Researcher: The target is a phage XkdN-like protein from Eubacteriales, possibly just one domain of it: MKKATFKDLIAKKKQKEESLHKFKEIEVKSIGKSLIFKKPSDEVMLSVMDDIGTTADTRTITTAYKKLIYRTCETLQDGELQKELEIKDPYDTVDAIFDLSEILTIGEELFEFSGIANVGEEIKNS

The starting binder is a nanobody, numbered sequentially along its chain: QVQLQESGGGLVQAGGSLRLSCKASGIVSDIRLMTWYRQAPGKERELVALIWRSGTNYTVDSVKGRFTISRDNVQNTVYLEMNNLKPEDTAVYYCNAFDYATVEVYWGQGTQVTVSS

Predicted starting complex, target first:
């Protein structure tokens, strides 16, 4: 299996950047490449918060993060990619590419990027 | 195995303030996300606020500006400072912690907050 197009896709996404704060490049160690994420919209964040706002368990929180990752990364939404990976449920694209630890950490980073949360300065020696 | 212990609840007059705390103890690996939920009698549990280890936090609109979440990463303790309390804030407040290393979610037993008019 080969994912030779990731680097090319990342470069294309960067060229579309009109505002330096609308996109974020995040390294995905499990694939050895970076992906481009757009700033989550208010609509995406409301949906994510609704998922978290009911009953927090591992499945609920992880699903919310998968949604956040999927909805902000156009590379994962590519129909030909999903067809080649034999994806039935779009959010399974995230499972196919990301390790669970990456889903958790990247989801947290995208939550910060969204601007809906109060970004804390690093809390050291408090 | 992680244990969460909430404290700081009680009875307070409307307009008053309370500070809840929740300490995680036991075999703690990587508690990255800590959350406060509340449940009023006859209602579903609802999110109040959450905070990551980085200090990044979110507070729901109904309590925004009145409640502040913070945490002490050395003590593995999360706090909820509640100001300008209203009778509708009356509920059992639950602490929740998500440990990323074990991929486990822990709940405290809750602390009662009662706001009288």
């Amino acid at each position: 299996m080969k994912k030779a197009t990731f680097k090319d896709l990342i470069a294309k996404k960067k060229q579309k950047e009109e505002s330096l704060h609308k996109f974020k490049e995040i390294e995905v160690k499990s694939i050895g490449k970076s992906l481009i994420f757009k700033k989550p919209s208010d609509e995406v964040m409301l949906s994510v918060m609704d998922d978290i706002g009911t009953t927090a368990d591992t499945r609920t929180i992880t699903t919310a993060y998968k949604k956040l990752i999927y909805r902000t990364c156009e590379t994962l939404q590519d129909g030909e990619l999903q067809k080649e990976l034999e994806i039935k449920d779009p959010y399974d694209t995230v499972d196919a590419i990301f390790d669970l630890s990456e889903i958790l950490t990247i989801g947290e980073e995208l939550f910060e990027f969204s601007g809906i949360a109060n970004v804390g300065e690093e809390i050291k020696n408090s | 195995q992680v244990q969460l212990q909430e404290s700081g609840g009680g009875l307070v007059q409307a307009g008053g303030s309370l500070r809840l705390s929740c300490k995680a103890s036991g075999i703690v690996s990587d508690i990255r996300l800590m959350t406060w939920y509340r449940q009023a009698p006859g209602k579903e549990r609802e999110l109040v606020a959450l905070i990551w280890r980085s200090g990044t936090n979110y507070t729901v609109d109904s309590v925004k500006g009145r409640f502040t979440i913070s945490r002490d990463n050395v003590q593995n303790t999360v706090y909820l400072e509640m100001n300008n309390l209203k009778p509708e804030d009356t509920a059992v407040y639950y602490c929740n912690a998500f440990d990323y290393a074990t991929v486990e979610v822990y709940w405290g037993q809750g602390t009662q907050v009662t706001v009288s008019s």

What does the site look like?

Modeller: It is mostly helical, with hydrophobic target residues such as M49, I61, L104 and F111 alongside acidic E108 and E112. The binder's CDR3 covers I61 and L104, CDR2 lies against F111 and E112, and R32 in CDR1 forms a salt bridge with E108. Framework residues Y37 and W107 rest on the target's loop residue A56.

All structures and binding effects here are computed, and none is measured. Each step is compared with the reference, meaning the best design so far.

Researcher: Does N57T, in CDR2, leave predicted binding better or worse?

Modeller: Worse. The binder's N57 hydrogen-bonds to the target's N118, both backbone to backbone and through a side chain. Threonine is shorter and branches near the backbone, which might disturb that arrangement, but the variant has no reliable pose to confirm it.

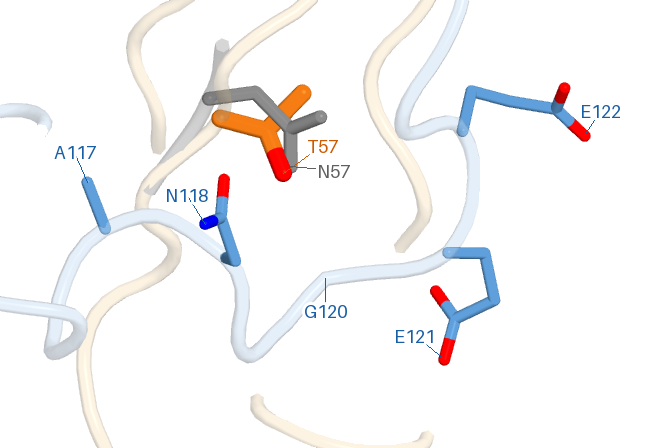
N57T near the target's A117, N118 and G120, with the old side chain gray, the new one orange and target residues blue. Throughout, dashed lines are the polar contacts of just the one model drawn; the text follows the consensus of the predictions, so the two can differ.

Researcher: Does the F98Y variant, altered in CDR3, gain or lose affinity?

Modeller: It is predicted to lose affinity. The binder's F98 lies against the target's I61 and L104. The variant's placement is uncertain, though an added hydroxyl could be costly among hydrocarbon side chains that offer it no hydrogen bond.

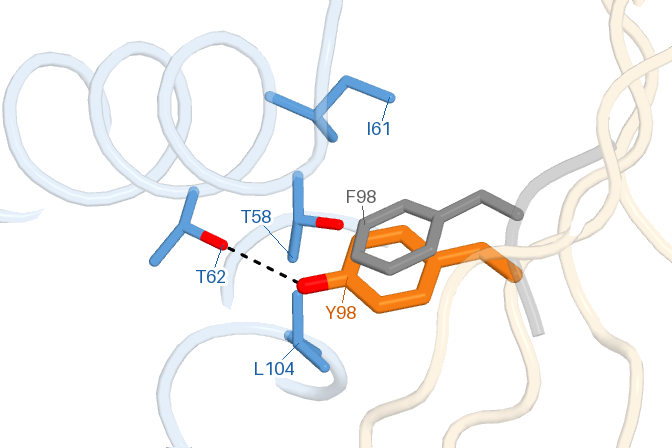
F98Y with the target's T58, I61, T62 and L104.

Researcher: Could you tell me whether Y100R, also in CDR3, improves affinity?

Modeller: No, predicted affinity is about steady. Arginine keeps the tyrosine's contact with the target's L104 and trades a hydrogen bond to Y65 for a salt bridge with E108. In CDR2, T56 shifts from the target's V119 to A117, and N57 loses a hydrogen bond to N118. Gains and losses seem to cancel, so the starting design remains the reference.

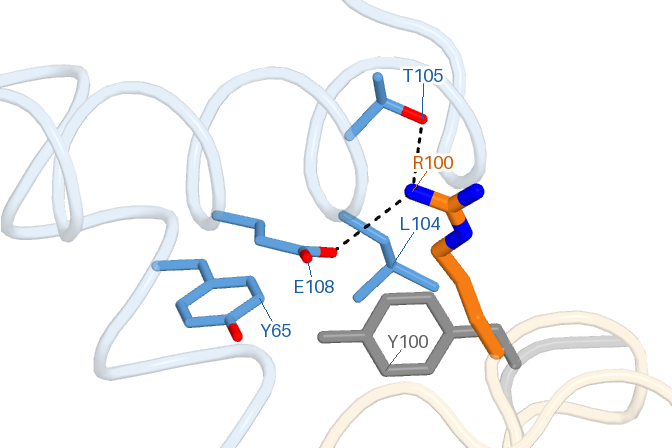
Y100R with the target's Y65, L104, T105 and E108.

Researcher: Would N57Y help or hurt the interaction?

Modeller: Neither, really, in the prediction. Tyrosine preserves the backbone hydrogen bond with the target's N118 and lies against N118 and G120, perhaps making up for the other hydrogen bond that asparagine had. The binder's T56 loses touch with V119. The replacement is not kept.

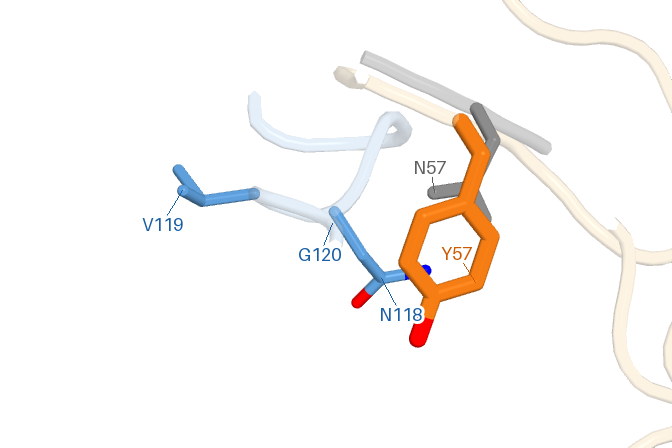
N57Y with the target's N118, V119 and G120.

Researcher: If F98N were the only difference from the reference, would binding remain the same?

Modeller: No, it is expected to decrease. No dependable pose emerges, but a small polar amide is probably a poor substitute for the ring covering the target's I61 and L104.

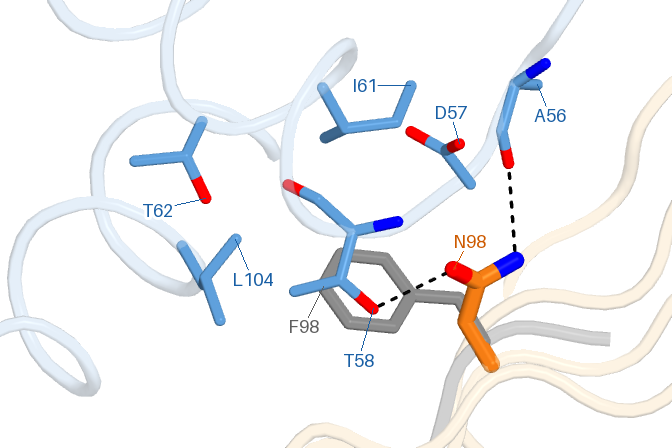
F98N with the target's T58, I61 and L104.

Researcher: Briefly: N57L and binding?

Modeller: It greatly impairs predicted binding. Leucine is close to asparagine in size but has no side-chain group to hydrogen-bond with the target's N118. Yet tyrosine gives up that bond and is tolerated. With the leucine variant's position unresolved, the contacts don't explain the difference.

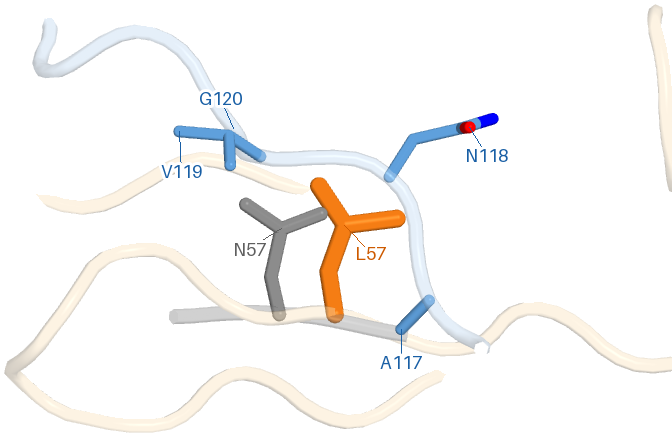
N57L with the target's A117, N118, V119 and G120.

Researcher: Do L50K and T56K together, both in CDR2, leave binding better or worse?

Modeller: Far worse, by prediction, and the complex cannot be modelled with confidence. In the reference, L50 just grazes the target's M49, while T56 rests on E112 and V119. Long, charged lysines may be hard to accommodate there, even with a glutamate nearby, but neither replacement can be singled out.

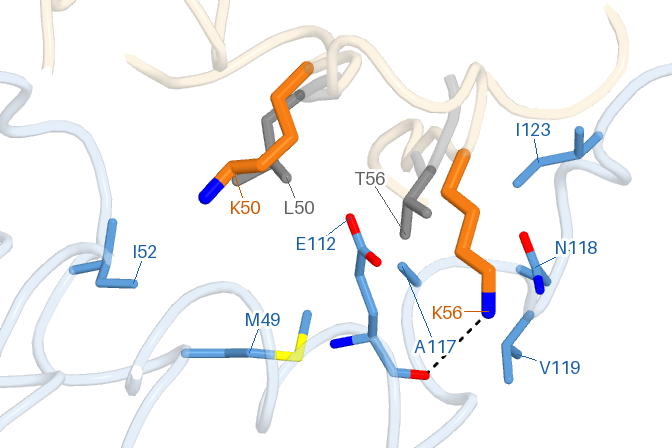
L50K and T56K with the target's M49, I52, E112 and V119.

Researcher: Does a variant with L33H in CDR1 and N96D in CDR3 gain or lose affinity?

Modeller: It loses computed affinity. The binder's L33 only brushes the target's Y65, and N96 only brushes A56. Burying a polar ring or a new negative charge could carry a cost, but the pose is uncertain and the two effects cannot be separated.

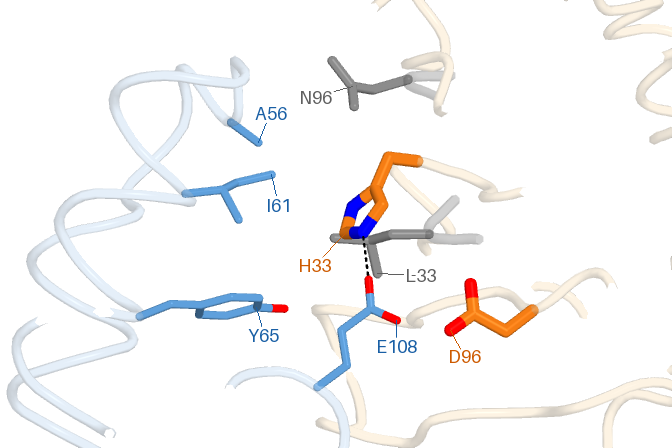
L33H and N96D with the target's A56, I61, Y65 and E108.

Researcher: Can you tell me whether G55E, in CDR2, improves affinity?

Modeller: No, predicted affinity drops. The glycine makes only glancing contact with the target's N118, G120 and I123. Glutamate adds bulk and negative charge near an already acidic stretch, and restricts the loop's backbone. Any of these might matter, as there is no trustworthy structure to decide among them.

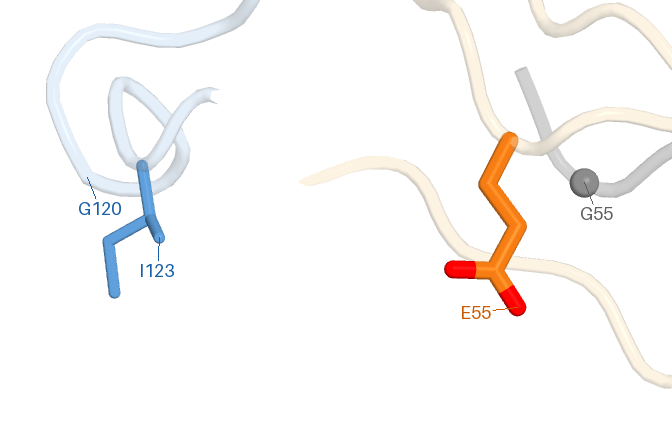
G55E with the target's G120 and I123.

Researcher: Would W52I, in CDR2, help or hurt?

Modeller: It is predicted to help, and the variant becomes the reference. Tryptophan hydrogen-bonds to the target's Y65 and lies on E108 and F111. Isoleucine gives up the bond, keeps both packing partners and adds E112.

Other binder residues settle in too: R32 against E108, L33 against I61 and L50 against F111. Meanwhile T56 leaves V119, and N57 loses a hydrogen bond to N118. My inference is that the smaller side chain lets the surrounding surface fit the helices more closely.

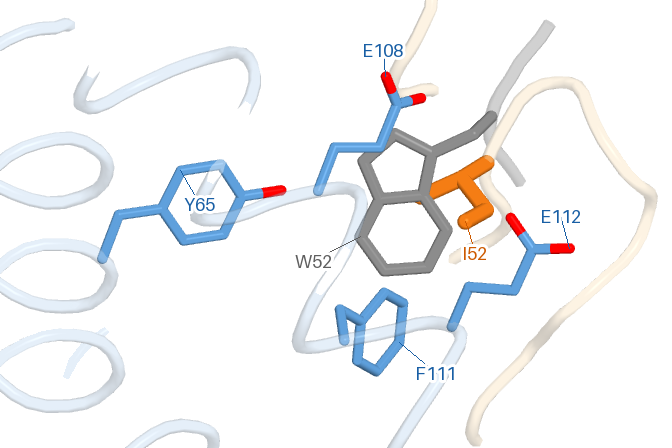
W52I with the target's Y65, E108, F111 and E112.

Researcher: If V105L, in CDR3, were the only difference from that reference, would binding remain the same?

Modeller: No, it is expected to increase, so the replacement is carried forward. Valine here rests on the target's D57, whereas the longer leucine also reaches A56 and I61. The binder's W107 gains a hydrogen bond to the backbone of A56. The extra reach plausibly fills space where the target's loop meets the helix.

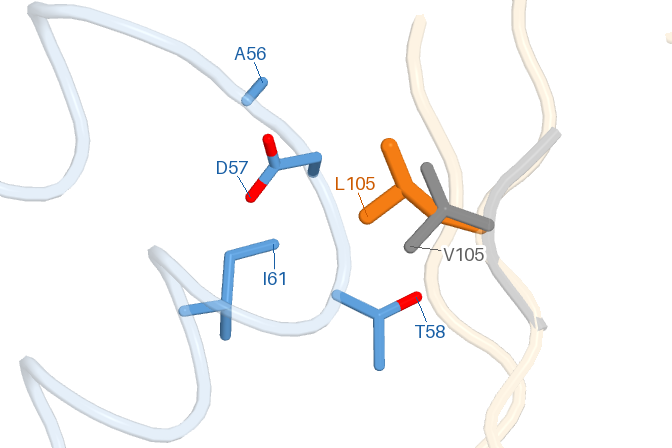
V105L with the target's A56, D57, T58 and I61.

Researcher: Briefly: N57T on this new reference, and binding?

Modeller: It impairs predicted binding here too. N57 now only skims the target's I116 and A117, and threonine only skims A117. The binder's S54 gains a hydrogen bond to E112, while Y100 loses its packing against Y65. Such small changes don't clearly account for the decline, and the reference stands.

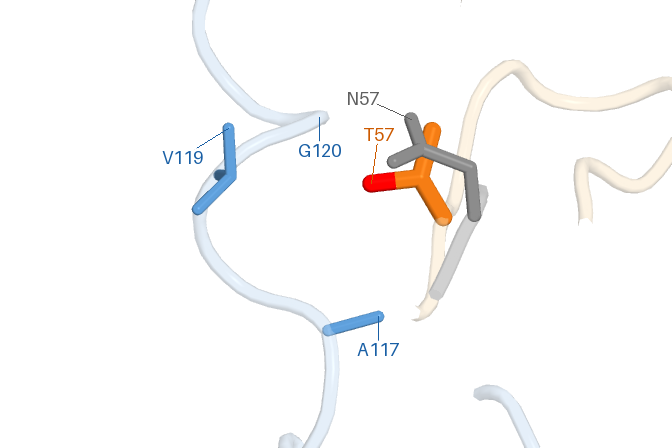
N57T with the target's A117, V119 and G120.

Researcher: Does F98L leave binding better or worse?

Modeller: Worse in the model. Phenylalanine now spans the target's T58, I61 and L104, but leucine holds only I61. The binder's Y100 also loses its packing against Y65, and W107 its hydrogen bond to A56. Taken with tyrosine and asparagine, this suggests that the spot needs a side chain both broad and nonpolar.

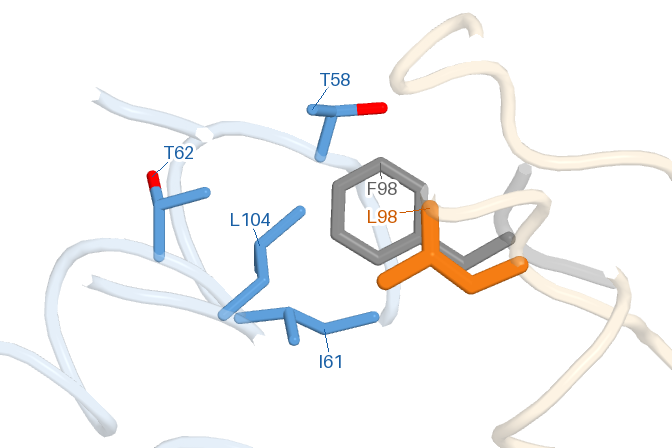
F98L with the target's T58, I61, T62 and L104.

Researcher: Does the variant with S54D and Y58N, both in CDR2, gain or lose affinity?

Modeller: It loses a great deal of predicted affinity and has no convincing pose. The binder's S54 sits at the edge of the target's E112, which could repel an aspartate. Y58 covers L46, M49 and I116, a hydrophobic surface that asparagine would probably leave partly bare. Either replacement, or both, could be responsible.

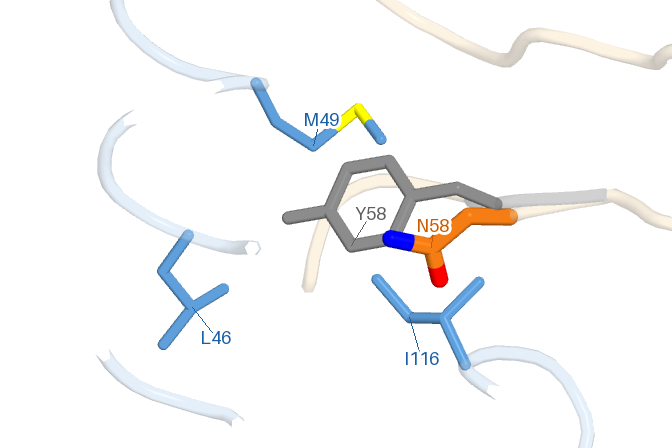
Y58N with the target's L46, M49 and I116, the variant laid onto the earlier design's pose.

Researcher: Could you tell me whether T56R improves affinity?

Modeller: No, computed affinity drops sharply. The binder's T56 now sits against the target's F111. The variant cannot be placed reliably, but a long, charged side chain may not fit where compact threonine does. That would agree with the earlier pair containing T56K.

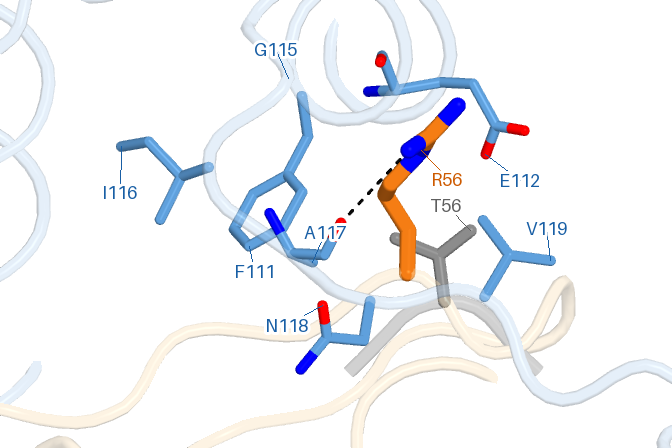
T56R with the target's F111, E112, G115 and I116.

Researcher: Would Y58R in CDR2 together with L105W in CDR3 help or hurt?

Modeller: They are predicted to hurt badly. The pair replaces the ring lying on the target's L46, M49 and I116, along with the leucine fitted against A56, D57 and I61. Both charge and bulk change, and no credible pose results, so this step alone cannot identify the cause.

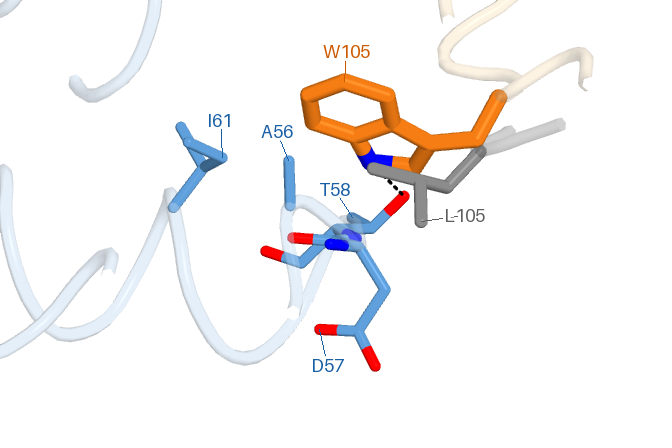
L105W with the target's A56, D57, T58 and I61.

Researcher: If Y58R were the only difference from the reference, would binding remain the same?

Modeller: No, it is expected to increase, making this the new reference. Arginine gives up tyrosine's contacts with the target's L46 and I116, but lies along M45, M49 and F111. It also forms a salt bridge with D42 and hydrogen-bonds to the backbone and side chain of S114. It seems to suit a hydrophobic stretch with polar partners at the end.

Elsewhere, the binder's L47 gains contact with M49 and T56 with E112, while V103 leaves L104 and W107 loses its hydrogen bond to A56. The result also points to L105W as the trouble in the previous pair, perhaps through crowding.

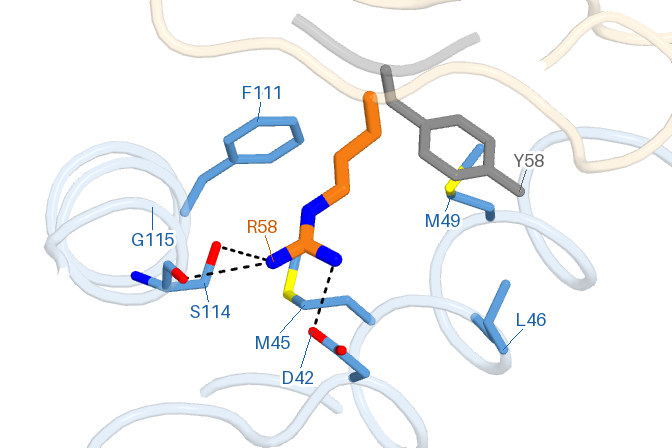
Y58R with the target's D42, M45, M49, F111 and S114.

Researcher: Briefly: T102D with V103I, both in CDR3, and binding?

Modeller: They improve predicted binding, and both are kept. Position 102 has no lasting target contact as either threonine or aspartate. At 103, valine touches the target's L100, whereas the larger isoleucine lies on L104. The binder's Y100 gains a hydrogen bond to the backbone of L104, losing its bond to Y65 and its packing against E108. A better fit around L104 is plausible, but neither replacement can claim the credit alone.

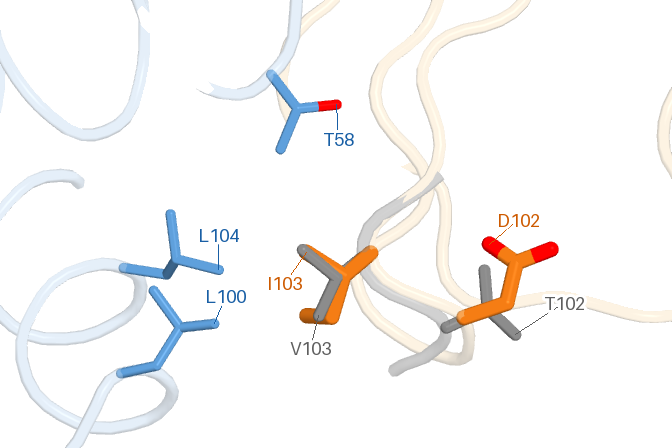
T102D and V103I with the target's T58, L100 and L104.

Researcher: Which design is best overall?

Modeller: The one carrying W52I, Y58R, T102D, V103I and V105L. It is predicted to bind far better than the starting design, and its interface is modelled with confidence.

Its sequence is: QVQLQESGGGLVQAGGSLRLSCKASGIVSDIRLMTWYRQAPGKERELVALIIRSGTNRTVDSVKGRFTISRDNVQNTVYLEMNNLKPEDTAVYYCNAFDYADIELYWGQGTQVTVSS

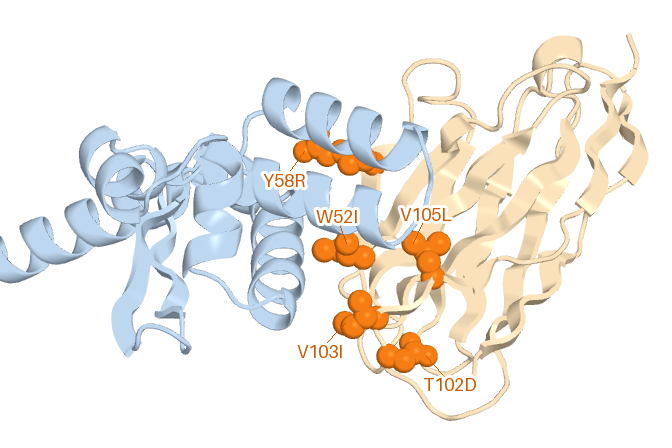
The final complex, with the target pale blue, the binder pale orange and the side chains that differ from the start as orange spheres.

Researcher: So what does this target want from a binder?

Modeller: The predictions favor well-fitted nonpolar side chains, with positive charge where it can reach an acidic partner. Around the target's I61 and L104, that means the binder's F98 ring, supported by L33, Y100, I103 and L105. Around F111, it means L50, a compact hydrophobic residue such as I52, and a small one such as T56. The binder's R32 pairs with E108, R58 crosses the methionines to reach D42 and S114, and framework residues Y37 and W107 hold A56.

The predictions argue against smaller or more polar residues at binder position 98, arginine at 56, glutamate at 55, threonine or leucine at 57, and probably tryptophan at 105. An acidic surface does not reward every added positive charge: arginine is favored at 58, neutral in effect at 100 and strongly disfavored at 56.